# Tuning a Minibinder Against a Bacterial DUF1249 Protein

One glutamate stood out in the binding site of this bacterial DUF1249 domain-containing protein: its backbone paired with a strand of the 68-residue minibinder, while its side chain met arginines from a binder helix. Every structure and reported effect here came from computational prediction, not measurement.

Target sequence: MLPNILSDYLDRVEQAIQQCSNVYVERYEEEILTSKRANLRIRLRFNQTYLLEINEAIVVADNQLEFLDYRYHFQNEQNQLIFRYDSTPHFPNLPNFPYHKHLPDDVIASDKPEITQVLREAIEVLR

Starting binder: QPRSVDLNVDPRRRRAVEALAERMFDRGFSRRDVRRLLERLLAEAGLSIAGLRLFSRFDPSGRYAAAR

Modelled complex:
Amino acid sequence: MLPNILSDYLDRVEQAIQQCSNVYVERYEEEILTSKRANLRIRLRFNQTYLLEINEAIVVADNQLEFLDYRYHFQNEQNQLIFRYDSTPHFPNLPNFPYHKHLPDDVIASDKPEITQVLREAIEVLR
Amino acid sequence: QPRSVDLNVDPRRRRAVEALAERMFDRGFSRRDVRRLLERLLAEAGLSIAGLRLFSRFDPSGRYAAAR
Repeated sequence: MLPNILSDYLDRVEQAIQQCSNVYVERYEEEILTSKRANLRIRLRFNQTYLLEINEAIVVADNQLEFLDYRYHFQNEQNQLIFRYDSTPHFPNLPNFPYHKHLPDDVIASDKPEITQVLREAIEVLR
Repeated sequence: QPRSVDLNVDPRRRRAVEALAERMFDRGFSRRDVRRLLERLLAEAGLSIAGLRLFSRFDPSGRYAAAR
């Protein structure tokens, strides 16, 4: 059986997205890899143009959620990057490696944001 | 060898389970209810839930499509 901590997390993500106005869900995929592992792949269109991709690889270990990998990518209608958070090990010299945030002209250290924070940041760009 | 059969090794069964999930979404079941029901059904058949893929059918208003 899927652990409640993982099931509840998946429900919280869905609820956060359902609360967004003017968002079209292009993809919402949950893949159960084992009884303790899931992949989450979501694509959202803000104002029918801006794209937010949410990708997570999640495992339950020691009755806690661990995120093996994540990528939150936000781009405008010209497919130009606005921001991206990911855990790809491309920048070993940054503090808090491998966790980082991409901006159009920079890469900085950043802890993993919650999906609700990513959604709020995307909405703030559109204001 | 004597491990739970998962959906990745039986593509016909995986497709049938995915089709069932789709019908449940069309009837307005939540993702939580679909996962819980499918877990129970698979367990009764002696099957692992590994390989289960759930796609959401959001309508443009941001909720699951209901079957009518």

That glutamate was target E30. The binder's first strand ran alongside target Y28, E30 and I32, and its second helix faced an acidic patch formed by target D8, D11, E14 and E30. Each swap was made in the best binder so far, called the working design.

## 1. P to I at position 60

Swapping P to I at position 60 produced predicted binding equivalent to that of the starting binder. The loop proline had only grazed target V23, and isoleucine found no lasting partner. The swap was not kept.

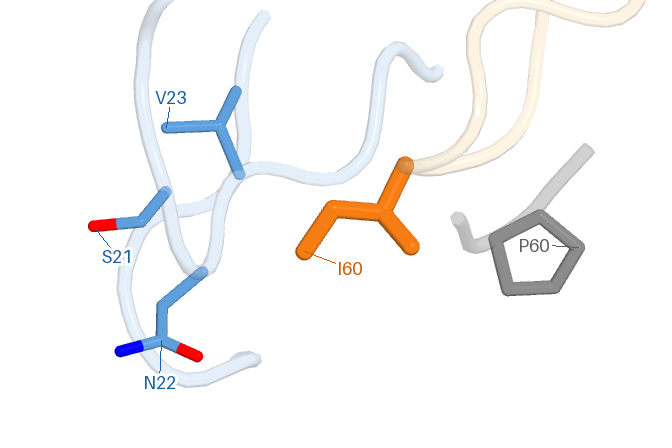
P to I at position 60 near target S21, N22 and V23, with the old side chain gray, the new one orange and target residues blue. Throughout, dashed lines are the polar contacts of just the one model drawn; a bond that most other predictions lack is treated as absent in the text.

## 2. L to N at position 54

The predicted effect of L to N at position 54 was a probable impairment. Binder L54 had shared a backbone hydrogen bond with target E30, but the variant could not be placed reliably. Asparagine can make the same bond, so leucine, which was retained, may have helped by stabilizing the strand.

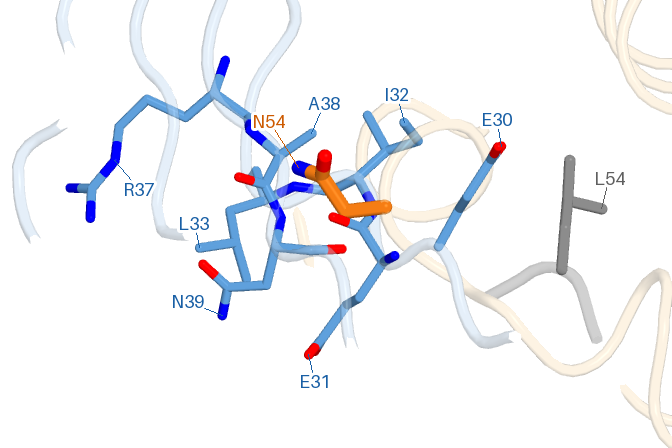
L to N at position 54, overlaid on the earlier pose beside target E30, E31 and I32.

## 3. L to K at position 52 and F to H at position 58

With L to K at position 52 and F to H at position 58, computed binding strength seemed lower than for the working design. Binder L52 had paired with and rested against target I32, while F58 had touched target Q18, V25 and Y28. The variant's position was uncertain. Lost hydrophobic contact was a plausible cause, but neither swap could be singled out, and both were dropped.

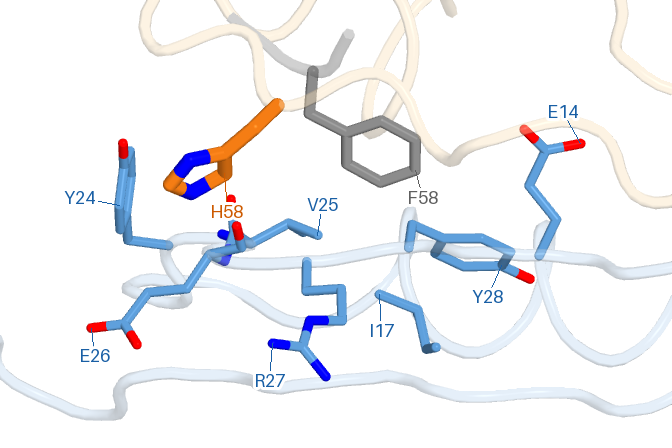
F to H at position 58, overlaid on the earlier pose near target V25 and Y28.

## 4. I to L at position 49 and L to D at position 54

Against the working design, I to L at position 49 with L to D at position 54 was predicted to leave a poorer binder. Binder I49 had leaned on target I32, and L54 had paired with target E30. No dependable pose emerged, and the pair was discarded. Aspartate suits strands poorly and might repel this acidic one, although its effect was not isolated.

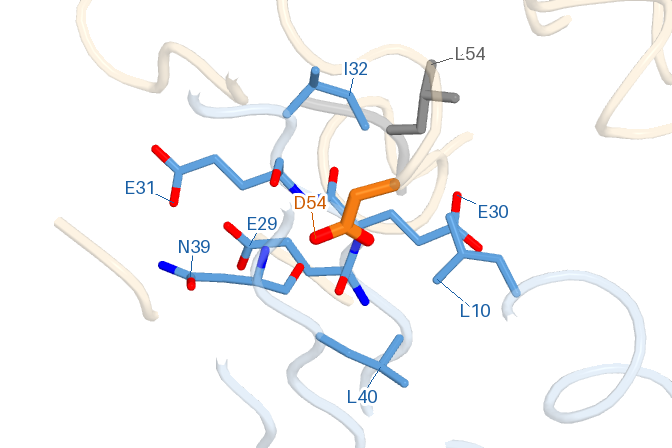
L to D at position 54, overlaid on the earlier pose near target E29, E30 and E31.

## 5. L to T at position 52 and L to R at position 54

Carrying L to T at position 52 and L to R at position 54, the binder was expected to be weaker than the working design. Both leucines had made backbone bonds to the target strand, at I32 and E30, whereas the variant had no clear placement. A positive charge near the target's glutamates was apparently not enough, and the leucines stayed.

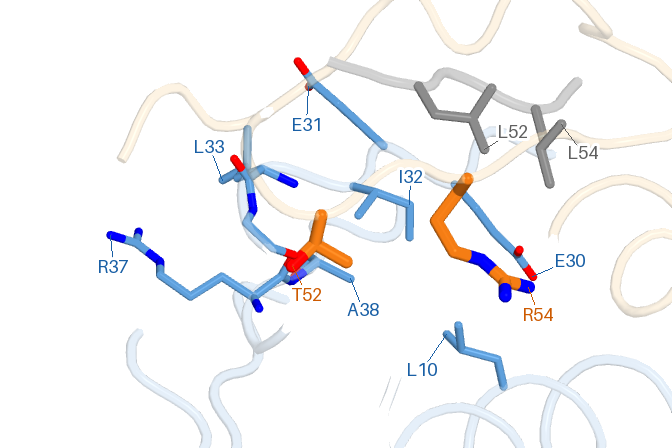
L to T at position 52 and L to R at position 54, overlaid on the earlier pose near target E30 and I32.

## 6. S to L at position 56

Compared with the working design, S to L at position 56 gave equivalent modelled binding. Leucine preserved the backbone bond to target Y28 and also nestled against that residue. Binder R31 left Y28 and gained salt bridges to target D11 and E14, while binder R35 lost target S7 and L10. These changes may have cancelled out, and serine remained.

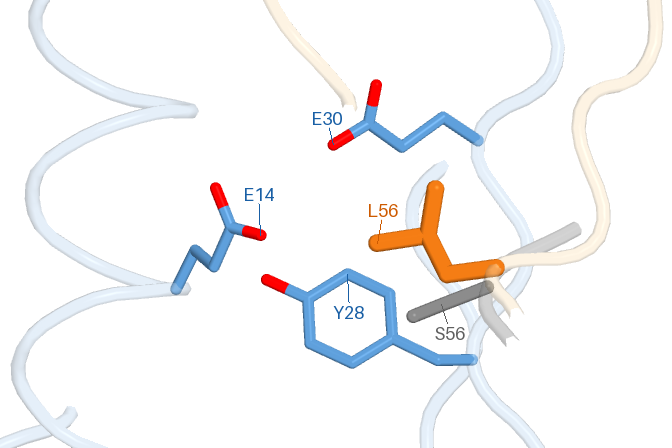
S to L at position 56, with target E14, Y28 and E30.

## 7. E to H at position 39 and R to Y at position 53

The prediction for E to H at position 39 with R to Y at position 53 was a probable impairment. Binder E39 had touched target M1 and L2, hydrogen bonding to the latter's backbone, and R53 had formed a salt bridge with target E29. The new contacts were unresolved. Either swap could have been responsible, and neither was kept.

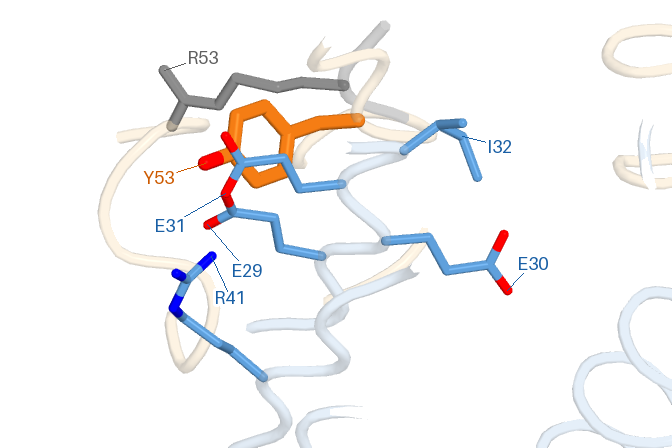
R to Y at position 53, overlaid on the earlier pose near target E29, E31 and R41.

## 8. L to E at position 54

Predicted binding strength with L to E at position 54 fell below the working design's. The backbone pairing with target E30 could no longer be modelled with confidence, and the swap was rejected. Charge repulsion could not explain the asparagine result as well, so a need for a hydrophobic side chain better fitted all the variants here.

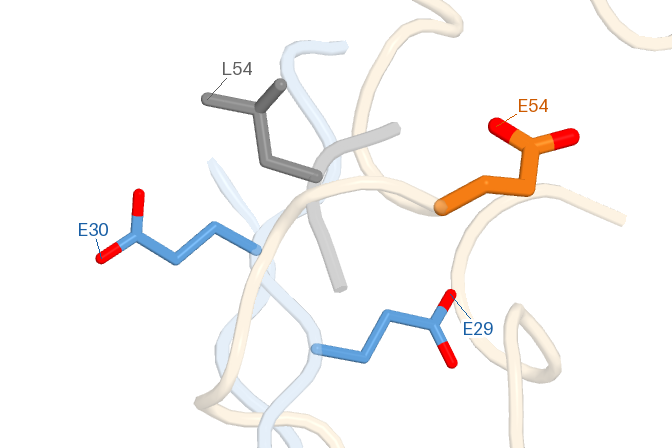
L to E at position 54, overlaid on the earlier pose beside target E29 and E30.

## 9. R to S at position 32

Against the working design, R to S at position 32 was predicted to make a better binder. Arginine had formed salt bridges with target D8 and D11. Serine hydrogen bonded to D11, and the backbones of binder residues 31 and 32 now bonded to target E14. The smaller side chain may have let the start of the helix settle against that carboxylate. This became the working design.

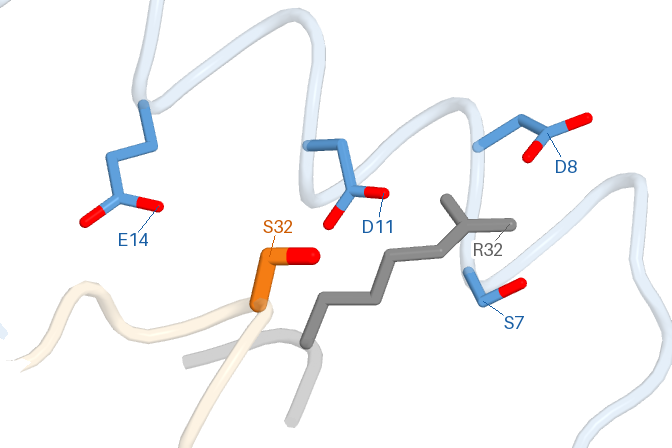
R to S at position 32, with target D8, D11 and E14.

## 10. R to E at position 31 and R to P at position 53

Carrying R to E at position 31 and R to P at position 53, the binder was expected to be far weaker than the working design. Binder R31 had contacted target E14 and Y28 and bridged to E30, while R53 had bridged to target E29 and E31. The variant lacked a trustworthy pose and was set aside. Glutamate may have been repelled, and proline may have distorted the strand, but their contributions were inseparable.

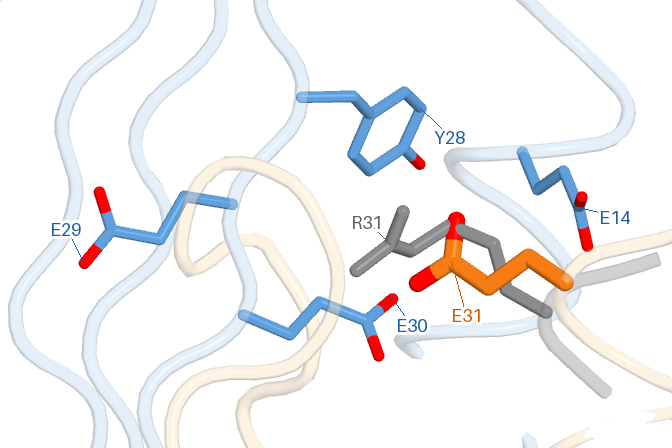
R to E at position 31, overlaid on the earlier pose near target E14, Y28 and E30.

## 11. L to K at position 52

On its own, L to K at position 52 produced far looser predicted binding than the working design showed. Leucine's backbone had bonded to target I32, and with lysine the binder had no settled placement. A charge may have been unwelcome near that hydrophobic residue or the binder's own core. Leucine was retained.

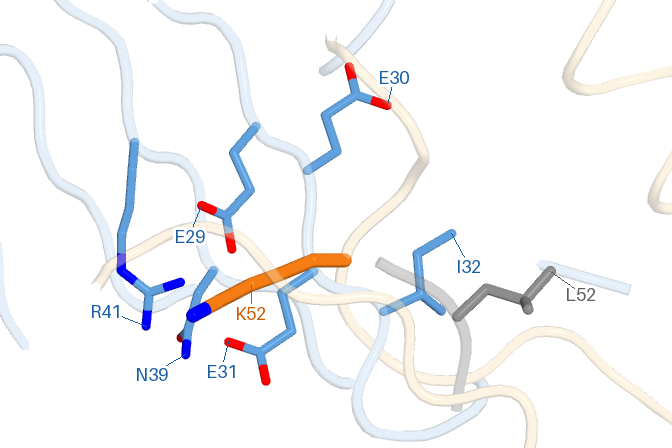
L to K at position 52, overlaid on the earlier pose near target E31 and I32.

## 12. L to S at position 52

For L to S at position 52, the computed verdict was a probable large impairment. The pairing with target I32 again became uncertain, and the swap was dropped. Since small, neutral serine fared badly like lysine, the common cause was probably the loss of hydrophobic bulk supporting the strand.

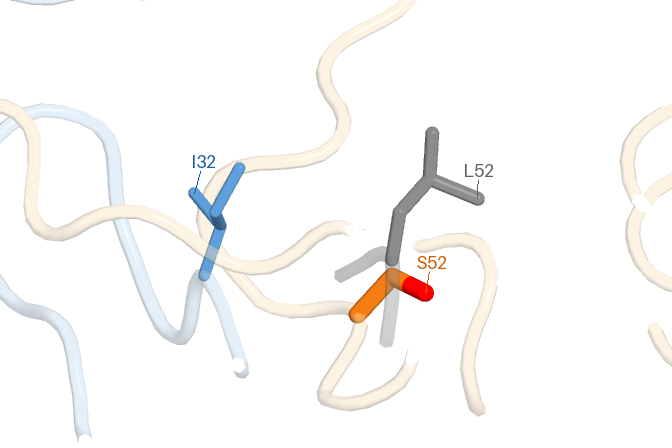
L to S at position 52, overlaid on the earlier pose beside target I32.

## 13. F to T at position 55

With F to T at position 55, modelled binding strength seemed far higher than for the working design. Threonine kept phenylalanine's contacts with target R27 and E29 and added a hydrogen bond to E29. Binder R53 settled against target E31, and binder R57 against target R27 despite their like charges, while binder Y64 lost target E14. Being polar and strand-favoring, threonine plausibly suited this charged face. The swap was carried forward.

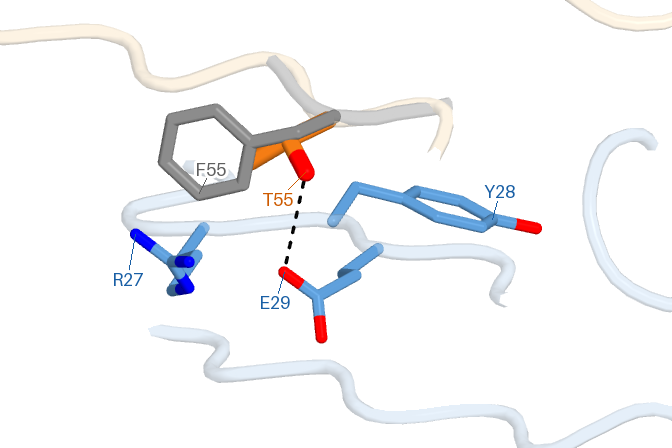
F to T at position 55, with target R27, Y28 and E29.

## 14. R to N at position 53

Against the working design, R to N at position 53 was predicted to leave a poorer binder. Asparagine still touched target E29 and E31 and hydrogen bonded to E29, but arginine's salt bridges vanished, as did the bond from binder T55 to E29. The positive charge appeared worthwhile even with target R41 nearby, and arginine stayed.

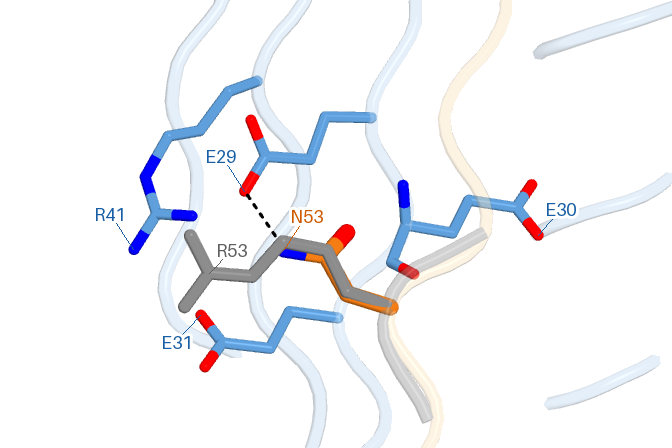
R to N at position 53, with target E29, E31 and R41.

## 15. R to M at position 53

Carrying R to M at position 53, the binder was probably weaker than the working design, according to the prediction. Methionine lay against target E29 and E31 without salt bridges, and binder T55 lost its hold on E29. A long side chain apparently could not substitute for charge, and the swap was discarded.

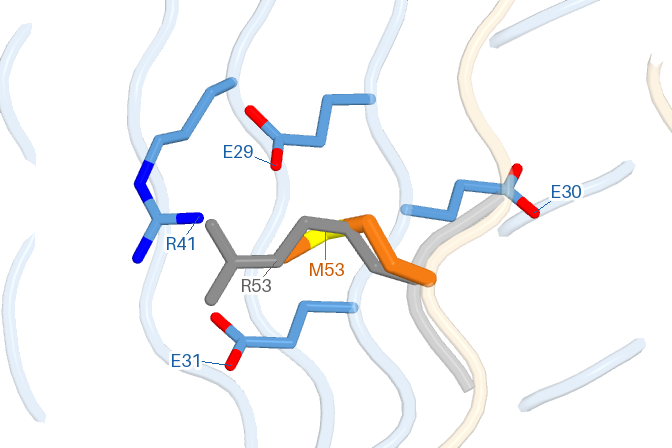
R to M at position 53, with target E29, E31 and R41.

## 16. R to P at position 31 and F to I at position 58

Together, R to P at position 31 and F to I at position 58 gave tighter predicted binding than the working design. Proline stayed against target E14 and Y28 but gave up arginine's hydrogen bonds and its salt bridge to E30. Isoleucine moved the backbone pairing at position 58 from target E26 to V25 and rested on that valine.

Elsewhere, the side chain of binder S32 switched from target D11 to E14, binder R36 bridged to target D8, and binder Y64 bonded to target Q18. Proline often suits the start of a helix, and isoleucine a strand, so either may have helped. Both were kept.

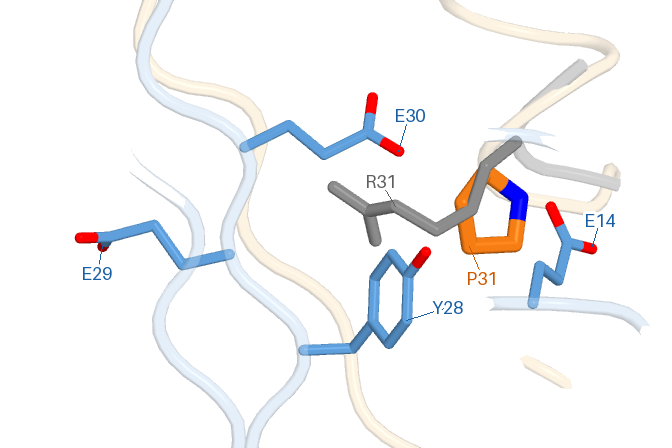
R to P at position 31, with target E14, Y28 and E30.

## 17. E to D at position 39

The computed result of E to D at position 39 was a probable wash. The shorter acid preserved the contacts with target M1 and L2, including the hydrogen bond to the L2 backbone. Added contacts elsewhere, such as binder S32 with target D11, brought no evident benefit, and glutamate remained.

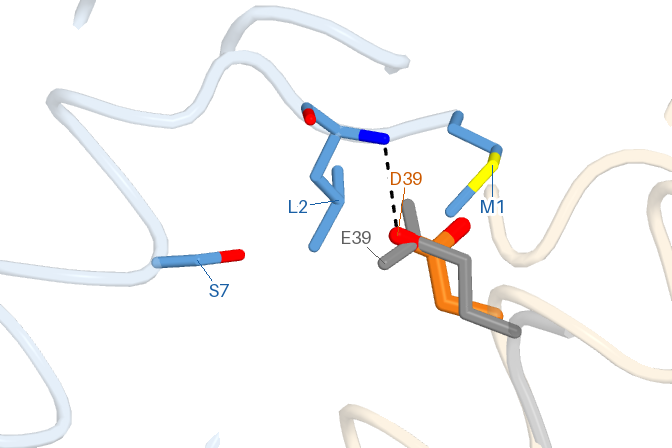
E to D at position 39, with target M1, L2 and S7.

## What the target wanted

Design 16 was the best overall, combining P31, S32, T55 and I58. It was predicted to bind far better than the start, with a confidently modelled interface.

Final binder: QPRSVDLNVDPRRRRAVEALAERMFDRGFSPSDVRRLLERLLAEAGLSIAGLRLTSRIDPSGRYAAAR

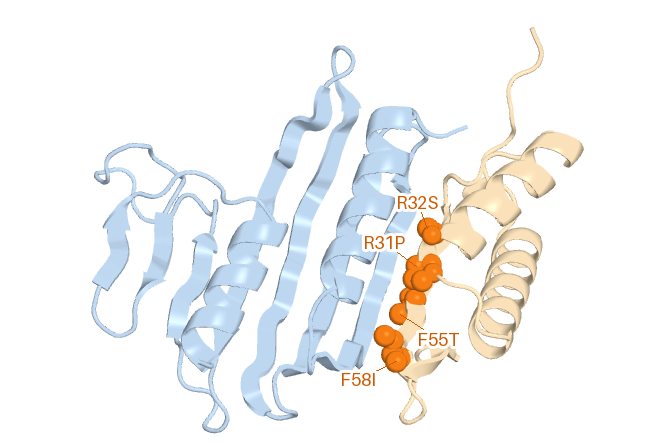
The final complex, with the target pale blue, the binder pale orange and side chains that differ from the start as orange spheres.

The predictions favored a binder strand paired along target V25 to I32. On that strand they preferred hydrophobic leucines at positions 52 and 54, a positive R53 facing target E29 and E31, and a small, polar T55 bonding to E29. Binder I58 was favored jointly with P31.

On the binder helix, they favored a small hydrogen-bonding residue at position 32 near target E14. Binder R35 and R36, never swapped, engaged target D8, D11 and E30 between them, and either acid served at position 39. The changes to avoid were polar or charged residues at positions 52 and 54 and loss of the charge at position 53.